# Mutating a nanobody against a Sel1 repeat

The target was a Sel1 repeat from Budvicia aquatica, possibly one domain of a larger protein, and the binder was a 120-residue nanobody.

Target sequence: MNNPDINLSTILSDVFKKTSKKAEQGNADEQFHLGIMYVMGHGTDRDFTKARLWFEKAANQDNSLAKTAVAYLDKINPVA

Starting nanobody: QVQLQESGGGLVQAGGSLRLSCAASGSSISLYPVDWDRQAPGKQRELVATIISGGLTKYADSVKGRFTISRDNAKNTVYLQMNSLKPEDTAVYYCNAYGRPGGGPFLFYWGQGTQVTVSS

Backbone model:
Amino acid sequence: MNNPDINLSTILSDVFKKTSKKAEQGNADEQFHLGIMYVMGHGTDRDFTKARLWFEKAANQDNSLAKTAVAYLDKINPVA
Amino acid sequence: QVQLQESGGGLVQAGGSLRLSCAASGSSISLYPVDWDRQAPGKQRELVATIISGGLTKYADSVKGRFTISRDNAKNTVYLQMNSLKPEDTAVYYCNAYGRPGGGPFLFYWGQGTQVTVSS
Repeated sequence: MNNPDINLSTILSDVFKKTSKKAEQGNADEQFHLGIMYVMGHGTDRDFTKARLWFEKAANQDNSLAKTAVAYLDKINPVA
Repeated sequence: QVQLQESGGGLVQAGGSLRLSCAASGSSISLYPVDWDRQAPGKQRELVATIISGGLTKYADSVKGRFTISRDNAKNTVYLQMNSLKPEDTAVYYCNAYGRPGGGPFLFYWGQGTQVTVSS
């Protein structure tokens, strides 16, 4: 069971769990990271709605990258 | 601060090949995981391939065996070699670089995309 794809999936799943916990606790950097994980499908299924919600939480805490990420997400996956 | 520029898109017949380039400036691309995504008209953006800073790769099932992601640190560029192209591969292809270089804040950079059109 030494498939590189399996090893990457395990690493990403562990990162997702740790990032989610810290984002739930209010850490703005981790909220931005979690939003990106939902955009990329890292450790989770892709979910642009959840990504936007986490980016907005981080942006409300003055994370400038999260503000840029919301604009980027609108470009690549507009809500309408 | 990293800037990404995709190139190499174009019109190609089914069964043909293209190599997309994602050239980075402002920092070494080797510090970042890089994804290639694609978005066809009217469809959601989907992951195509990933290469992480340790060199591990991941591919979407629809492209596995046909596409190869690679990195050339000397040219500061990530490539997507696309073989055996199908009309279903028609999309705008985007590269993204992200991660925590040096253990710092999480960073995310994207390119503006390059069009790939595969005709039957």

The site was mostly helical. It included nonpolar target residues such as L8, F32, I36 and M40, the acidic pair D29 and E30, and the polar H33 and Y72, with H42 and R46 in a loop. Numbering is sequential along each chain and follows no antibody scheme.

Each step mutated the baseline, meaning the best design so far, and was compared with it. Every structure and every gain, loss or tie described here was computed, and none was measured.

## Step 1: I52->F/R100->N

Binder I52, in CDR2, packed against target L8. Binder R100, in CDR3, formed salt bridges with target D29 and E30 and a hydrogen bond with H33. Predicted affinity was lower after the double mutation, and the starting design remained the baseline. The variant had no reliable pose. Removing a positive charge beside an acidic pair was a plausible cause, but the bulkier phenylalanine could also have contributed.

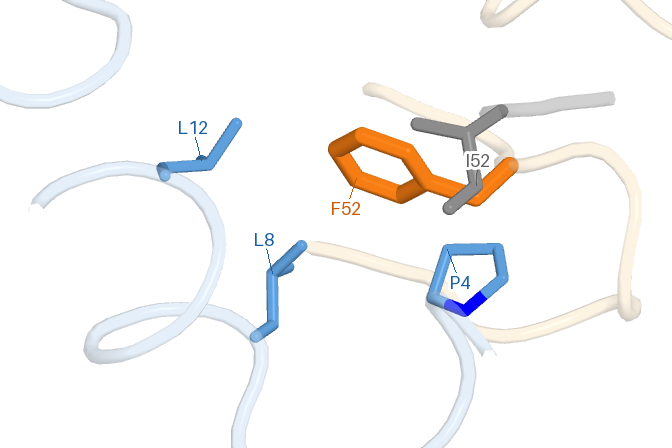
I52->F near target P4, L8 and L12, with the old side chain gray, the new one orange and target residues blue. Here and below, any dashes link polar atoms that lie close in one sampled model; the text counts only contacts that most of the models share.

## Step 2: P105->R

In CDR3, binder P105 only grazed target D29. Arginine left predicted affinity about the same and was not kept. It packed against target L65 and formed no salt bridge with D29, which suggested that a nearby opposite charge does not guarantee a useful pairing.

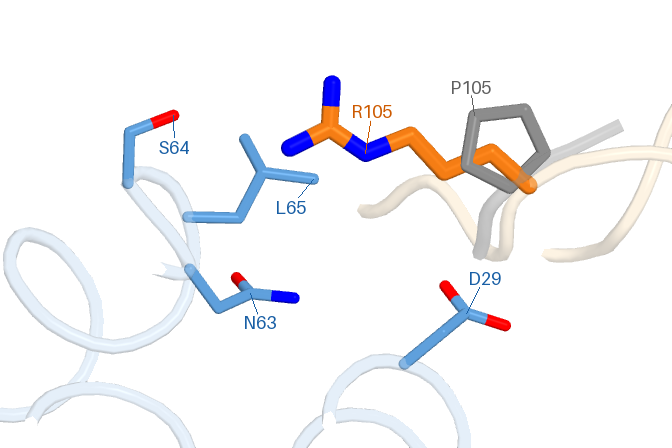
P105->R with target D29, N63, S64 and L65.

## Step 3: F108->W

Binder F108, in CDR3, lay against target F32, I36, M40 and Y72. With tryptophan there, predicted affinity was essentially unchanged, and the baseline stood. The larger ring reached target V39, F55 and A69 but left F32. Binder Y98 gained packing on target H33, I36 and M40, while binder R100 lost its hydrogen bond to H33. This hydrophobic patch seemed to accommodate either ring, with gains and losses roughly cancelling.

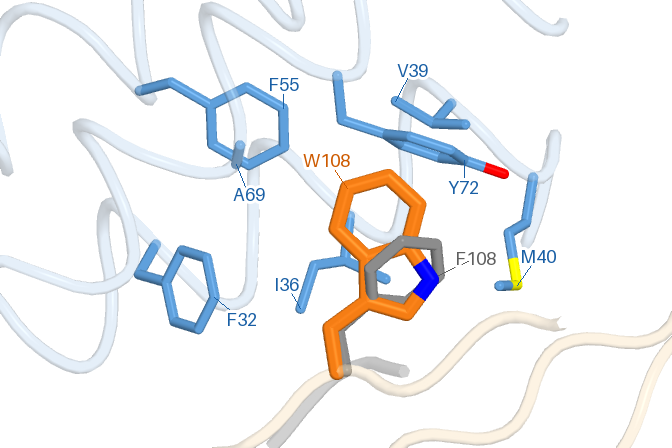
F108->W among target F32, I36, V39, M40, F55, A69 and Y72.

## Step 4: T57->R

Binder T57, in CDR2, made only marginal contact with target L8. The mutation made little difference to predicted affinity and was set aside. Arginine found no stable partner, so the position probably lay outside the working interface. Binder I52 lost its packing on target L8, and binder N96 its packing on M40, without evident cost.

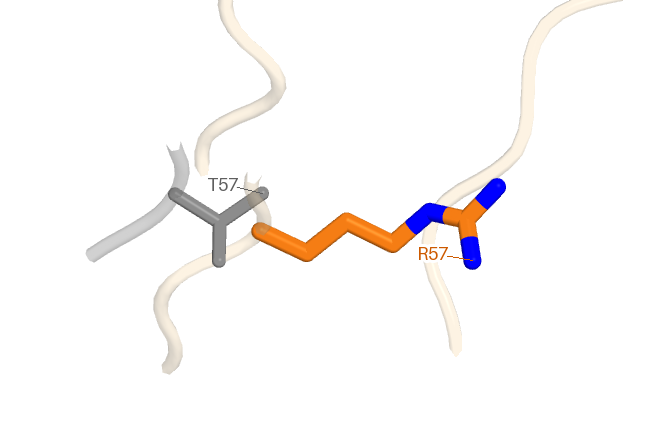
T57->R, with no target residue near enough to be drawn.

## Step 5: I52->V/F108->S

These mutations shortened binder I52, which touched target L8, and removed the binder F108 ring from target F32, I36, M40 and Y72. Predicted affinity was much lower, and both were discarded. The complex could not be modelled with confidence. A small polar serine would be a poor cover for the hydrophobic patch, although its effect could not be separated from that of the valine.

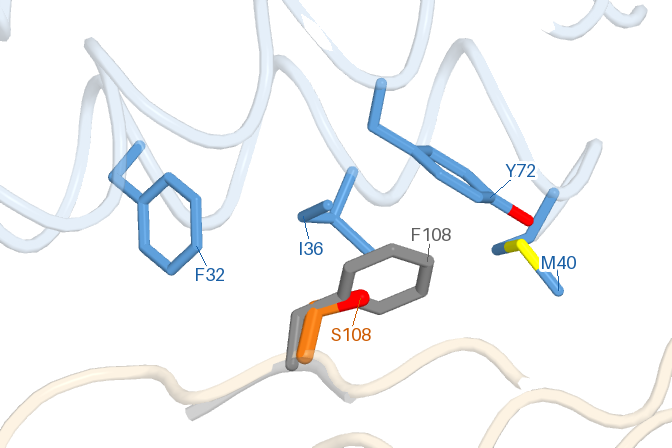
F108->S, laid onto the baseline's pose, with target F32, I36, M40 and Y72.

## Step 6: F106->W

Binder F106, in CDR3, packed against target F32, H33 and I36, and its backbone hydrogen-bonded to D29. Tryptophan gave a much higher predicted affinity, and this variant became the baseline.

W106 kept the backbone bond, packed on target D29 and H33, and formed hydrogen bonds with E30 and H33. Binder R100 lost its own bond to H33, while binder D35 gained packing on target H42, and binder L56 on N7 and L8. Tryptophan combines a broad ring with an NH donor, which probably suited this boundary between nonpolar and polar surface.

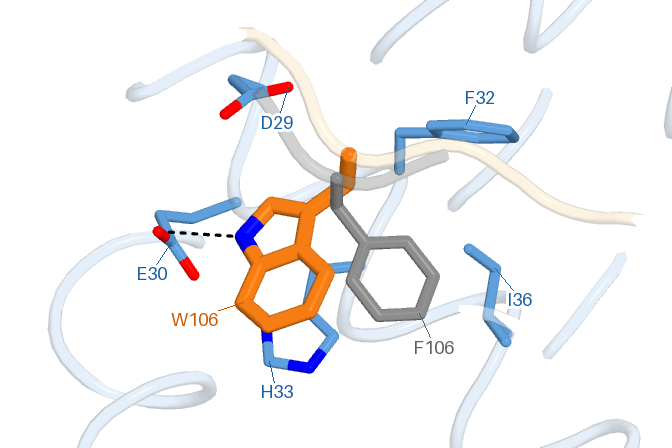
F106->W with target D29, E30, F32, H33 and I36.

## Step 7: R100->Y

Binder R100 still formed salt bridges with target D29 and E30. Replacing it with tyrosine made predicted affinity much lower, so arginine stayed. No dependable pose emerged. Because this mutation came alone, it showed that the position mattered, most likely because a neutral ring could not replace a flexible, positively charged partner for the acidic pair.

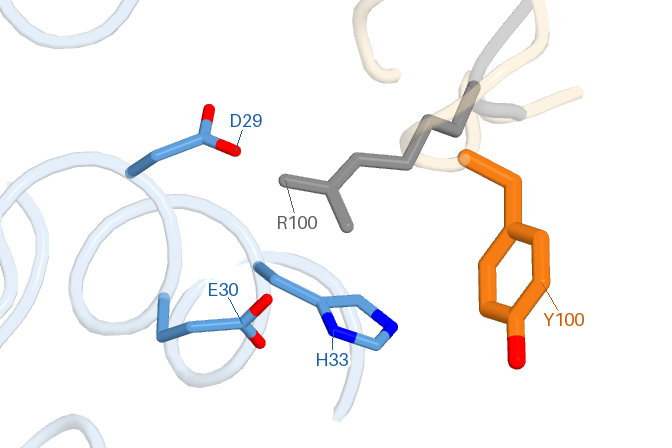
R100->Y, laid onto the baseline's pose, with target D29, E30 and H33.

## Step 8: W106->Y

Binder W106 packed on target D29 and H33 and hydrogen-bonded to E30 and H33, as well as to D29 through its backbone. Predicted affinity was much lower with tyrosine, and tryptophan was retained. Y106 behaved like the original phenylalanine, keeping only the backbone bond and packing on target F32, H33 and I36. Binder D35 also lost packing on target H42, and binder Y98 on H33 and I36. The hydroxyl apparently could not reproduce tryptophan's hydrogen-bonding geometry.

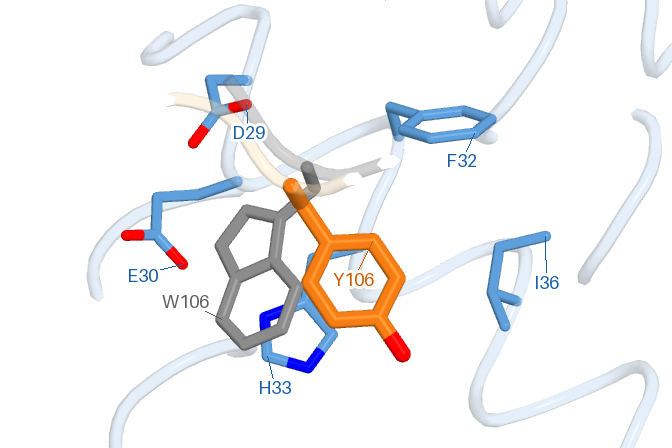
W106->Y with target D29, E30, F32, H33 and I36.

## Step 9: T50->M

Binder T50, in CDR2, rested against target L8. Methionine left predicted affinity roughly level, and the baseline did not change. The longer side chain touched target L12 and H42 as well as L8, but binder F108 lost contact with M40. That loss, or the cost of ordering a flexible side chain, may have offset the added packing.

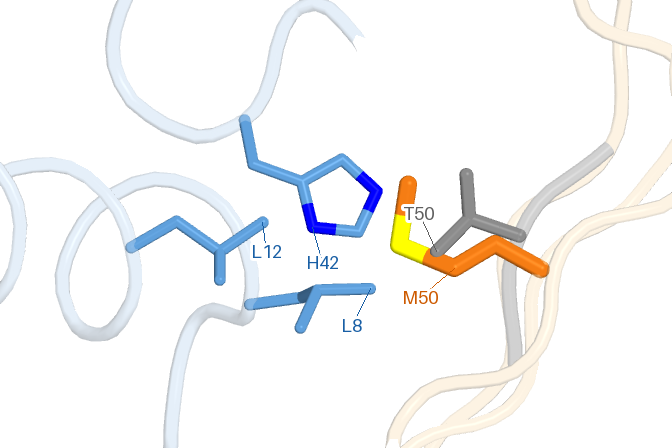
T50->M with target L8, L12 and H42.

## Step 10: D35->L/K58->H

Binder D35, in CDR1, packed on target M40 and H42 and hydrogen-bonded to H42. Binder K58, in CDR2, lay against target L8. The pair of mutations gave a much lower predicted affinity and was dropped. The variant could not be placed reliably on the target. Leucine's side chain cannot hydrogen-bond to H42, which offered one explanation, but the histidine mutation might have shared the responsibility.

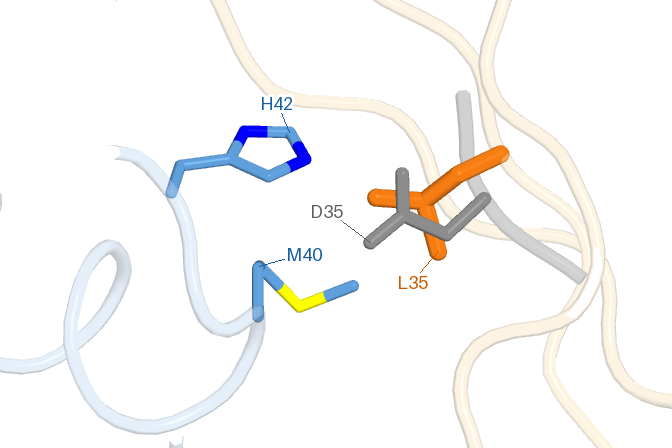
D35->L with target M40 and H42.

## Step 11: N96->V/P105->K

Within CDR3, binder N96 packed on target M40 and hydrogen-bonded to Y72, while binder P105 scarcely reached D29. Predicted affinity was higher, and both mutations entered the baseline.

V96 kept the M40 contact without the hydrogen bond, and K105 remained at the fringe of D29. Binder F108 gained packing on target A69, and binder R100 lost its salt bridge to D29 while keeping E30. A nonpolar valine may have suited the methionine better. The neutral result for arginine at 105 was consistent with that reading, but neither mutation was tested alone.

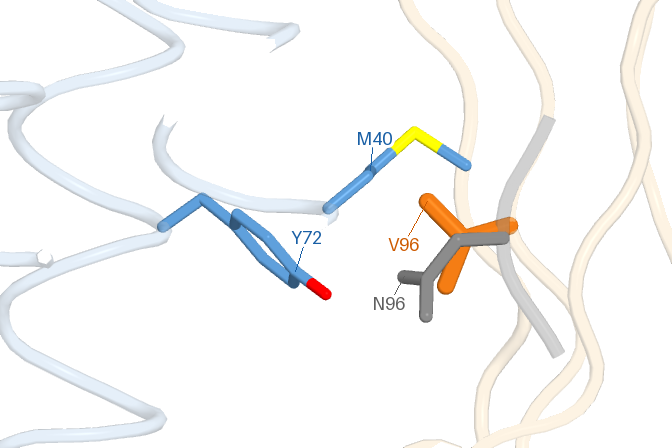
N96->V with target M40 and Y72.

## Step 12: W106->Y

In this baseline, binder W106 packed on target D29, F32 and H33, with its hydrogen bonds to D29, E30 and H33 intact. Tyrosine again made predicted affinity much lower and was rejected. It kept the backbone bond and packed on F32, H33 and I36, but lost the bonds to E30 and H33. Binder R100 regained its links to target D29 and H33, while binder D35, I52 and Y98 lost packing on target H42, I11 and H33, respectively. The restored arginine contacts apparently could not make up for tryptophan.

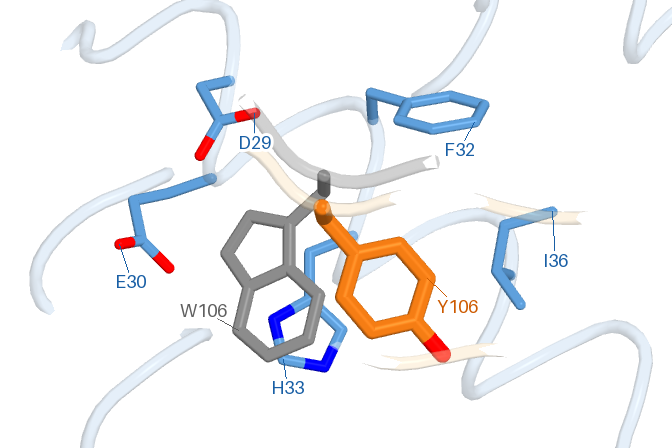
W106->Y beside target D29, E30, F32, H33 and I36.

## Step 13: D35->E

This mutation lengthened binder D35, which packed on target M40 and H42 and hydrogen-bonded to H42, without altering its charge. Predicted affinity was much lower, and aspartate stayed. E35 kept the M40 contact and the hydrogen bond, and even gained a salt bridge to target R46. However, it lost packing on H42, and binder F108 left target A69. The contacts did not fully explain so large a drop, though the extra length may have disturbed a close fit.

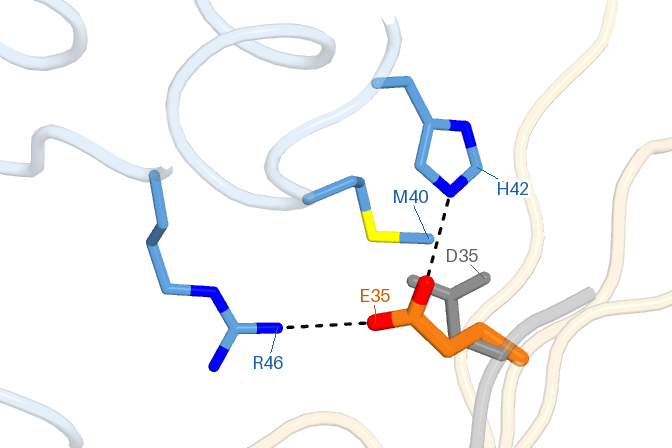
D35->E with target M40, H42 and R46.

## Step 14: R100->Y

In the current baseline, binder R100 formed a salt bridge with target E30 alone. Tyrosine produced a much lower predicted affinity and was not adopted. As in step 7, no trustworthy pose was found, suggesting that the positive charge mattered even without a direct bridge to D29.

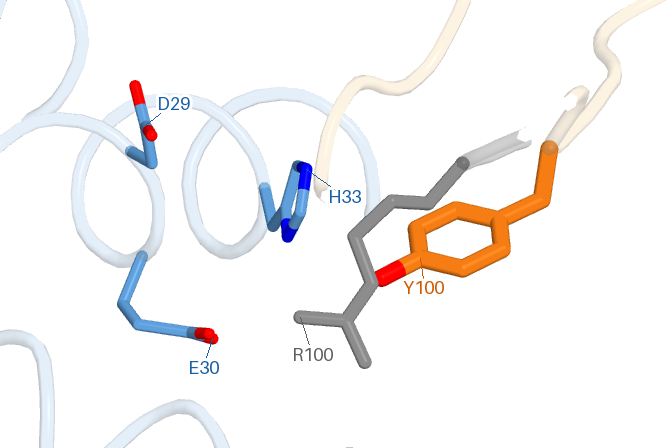
R100->Y, overlaid on the baseline's pose, beside target D29, E30 and H33.

## Step 15: G104->S

Binder G104, in CDR3, lay at the edge of target D29. Predicted affinity barely moved with serine, so glycine remained. Serine was just as peripheral, and the loop seemed to tolerate a small side chain without gaining from it.

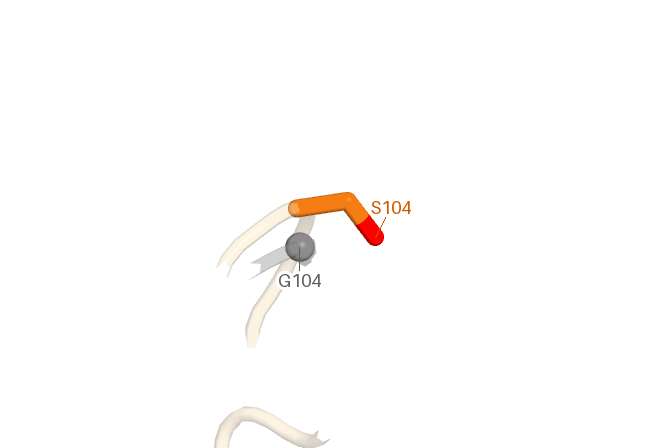
G104->S, with no target residue within drawing range.

## Step 16: P33->A

Binder P33, in CDR1, only brushed target H42. With alanine, predicted affinity was higher, and the mutation was carried forward. A33 touched H42 just as lightly, and binder I52 lost contact with target I11, so the contacts did not explain the gain. Removing proline's backbone constraint may have helped the loop settle.

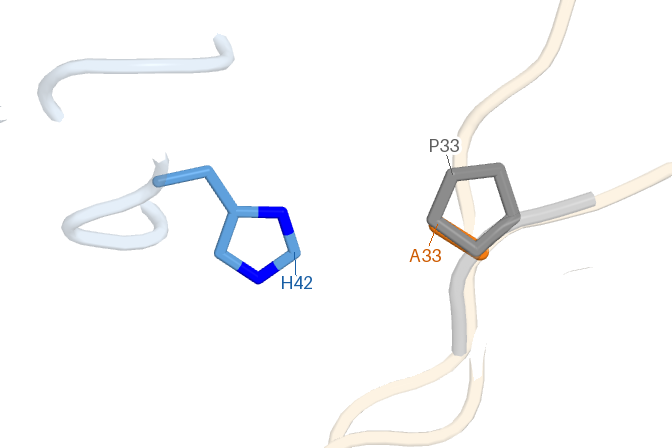
P33->A with target H42.

## What the target wants from a binder

The best design carried P33->A/N96->V/P105->K/F106->W. Its interface was modelled with confidence, and its predicted affinity was much higher than that of the starting nanobody.

Final nanobody: QVQLQESGGGLVQAGGSLRLSCAASGSSISLYAVDWDRQAPGKQRELVATIISGGLTKYADSVKGRFTISRDNAKNTVYLQMNSLKPEDTAVYYCVAYGRPGGGKWLFYWGQGTQVTVSS

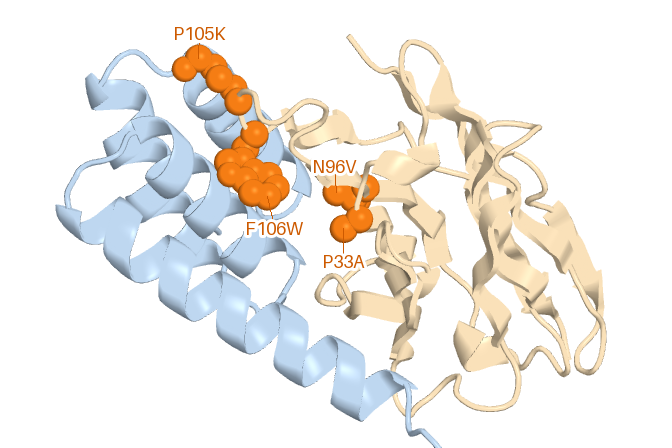
The final complex, with the target pale blue, the binder pale orange and the side chains that differ from the start as orange spheres.

The predictions favored a hydrophobic center with closely matched polar partners around it. At target D29, E30 and H33, they favored tryptophan at binder 106, able both to pack and to hydrogen-bond, and a positively charged arginine at 100. At target M40 and H42, they favored the short aspartate at binder 35. The patch around target I36 and Y72 accepted either phenylalanine or tryptophan at binder 108.

Binder Y98, W110, R45 and D37 also supported the modelled interface, the last through a salt bridge to target R46, but none was varied. CDR2 covered target L8, where a longer side chain at 50 brought no advantage. Alanine was preferred to proline at binder 33, and valine at 96 was favored together with lysine at 105.

The predictions argued most clearly against a smaller aromatic at 106, a neutral tyrosine at 100 and a longer acid at 35. Serine at 108 and leucine at 35 also looked unfavorable, though each was tested only alongside another mutation. Extra contacts alone were a poor guide, since even a new salt bridge could accompany a much lower predicted affinity.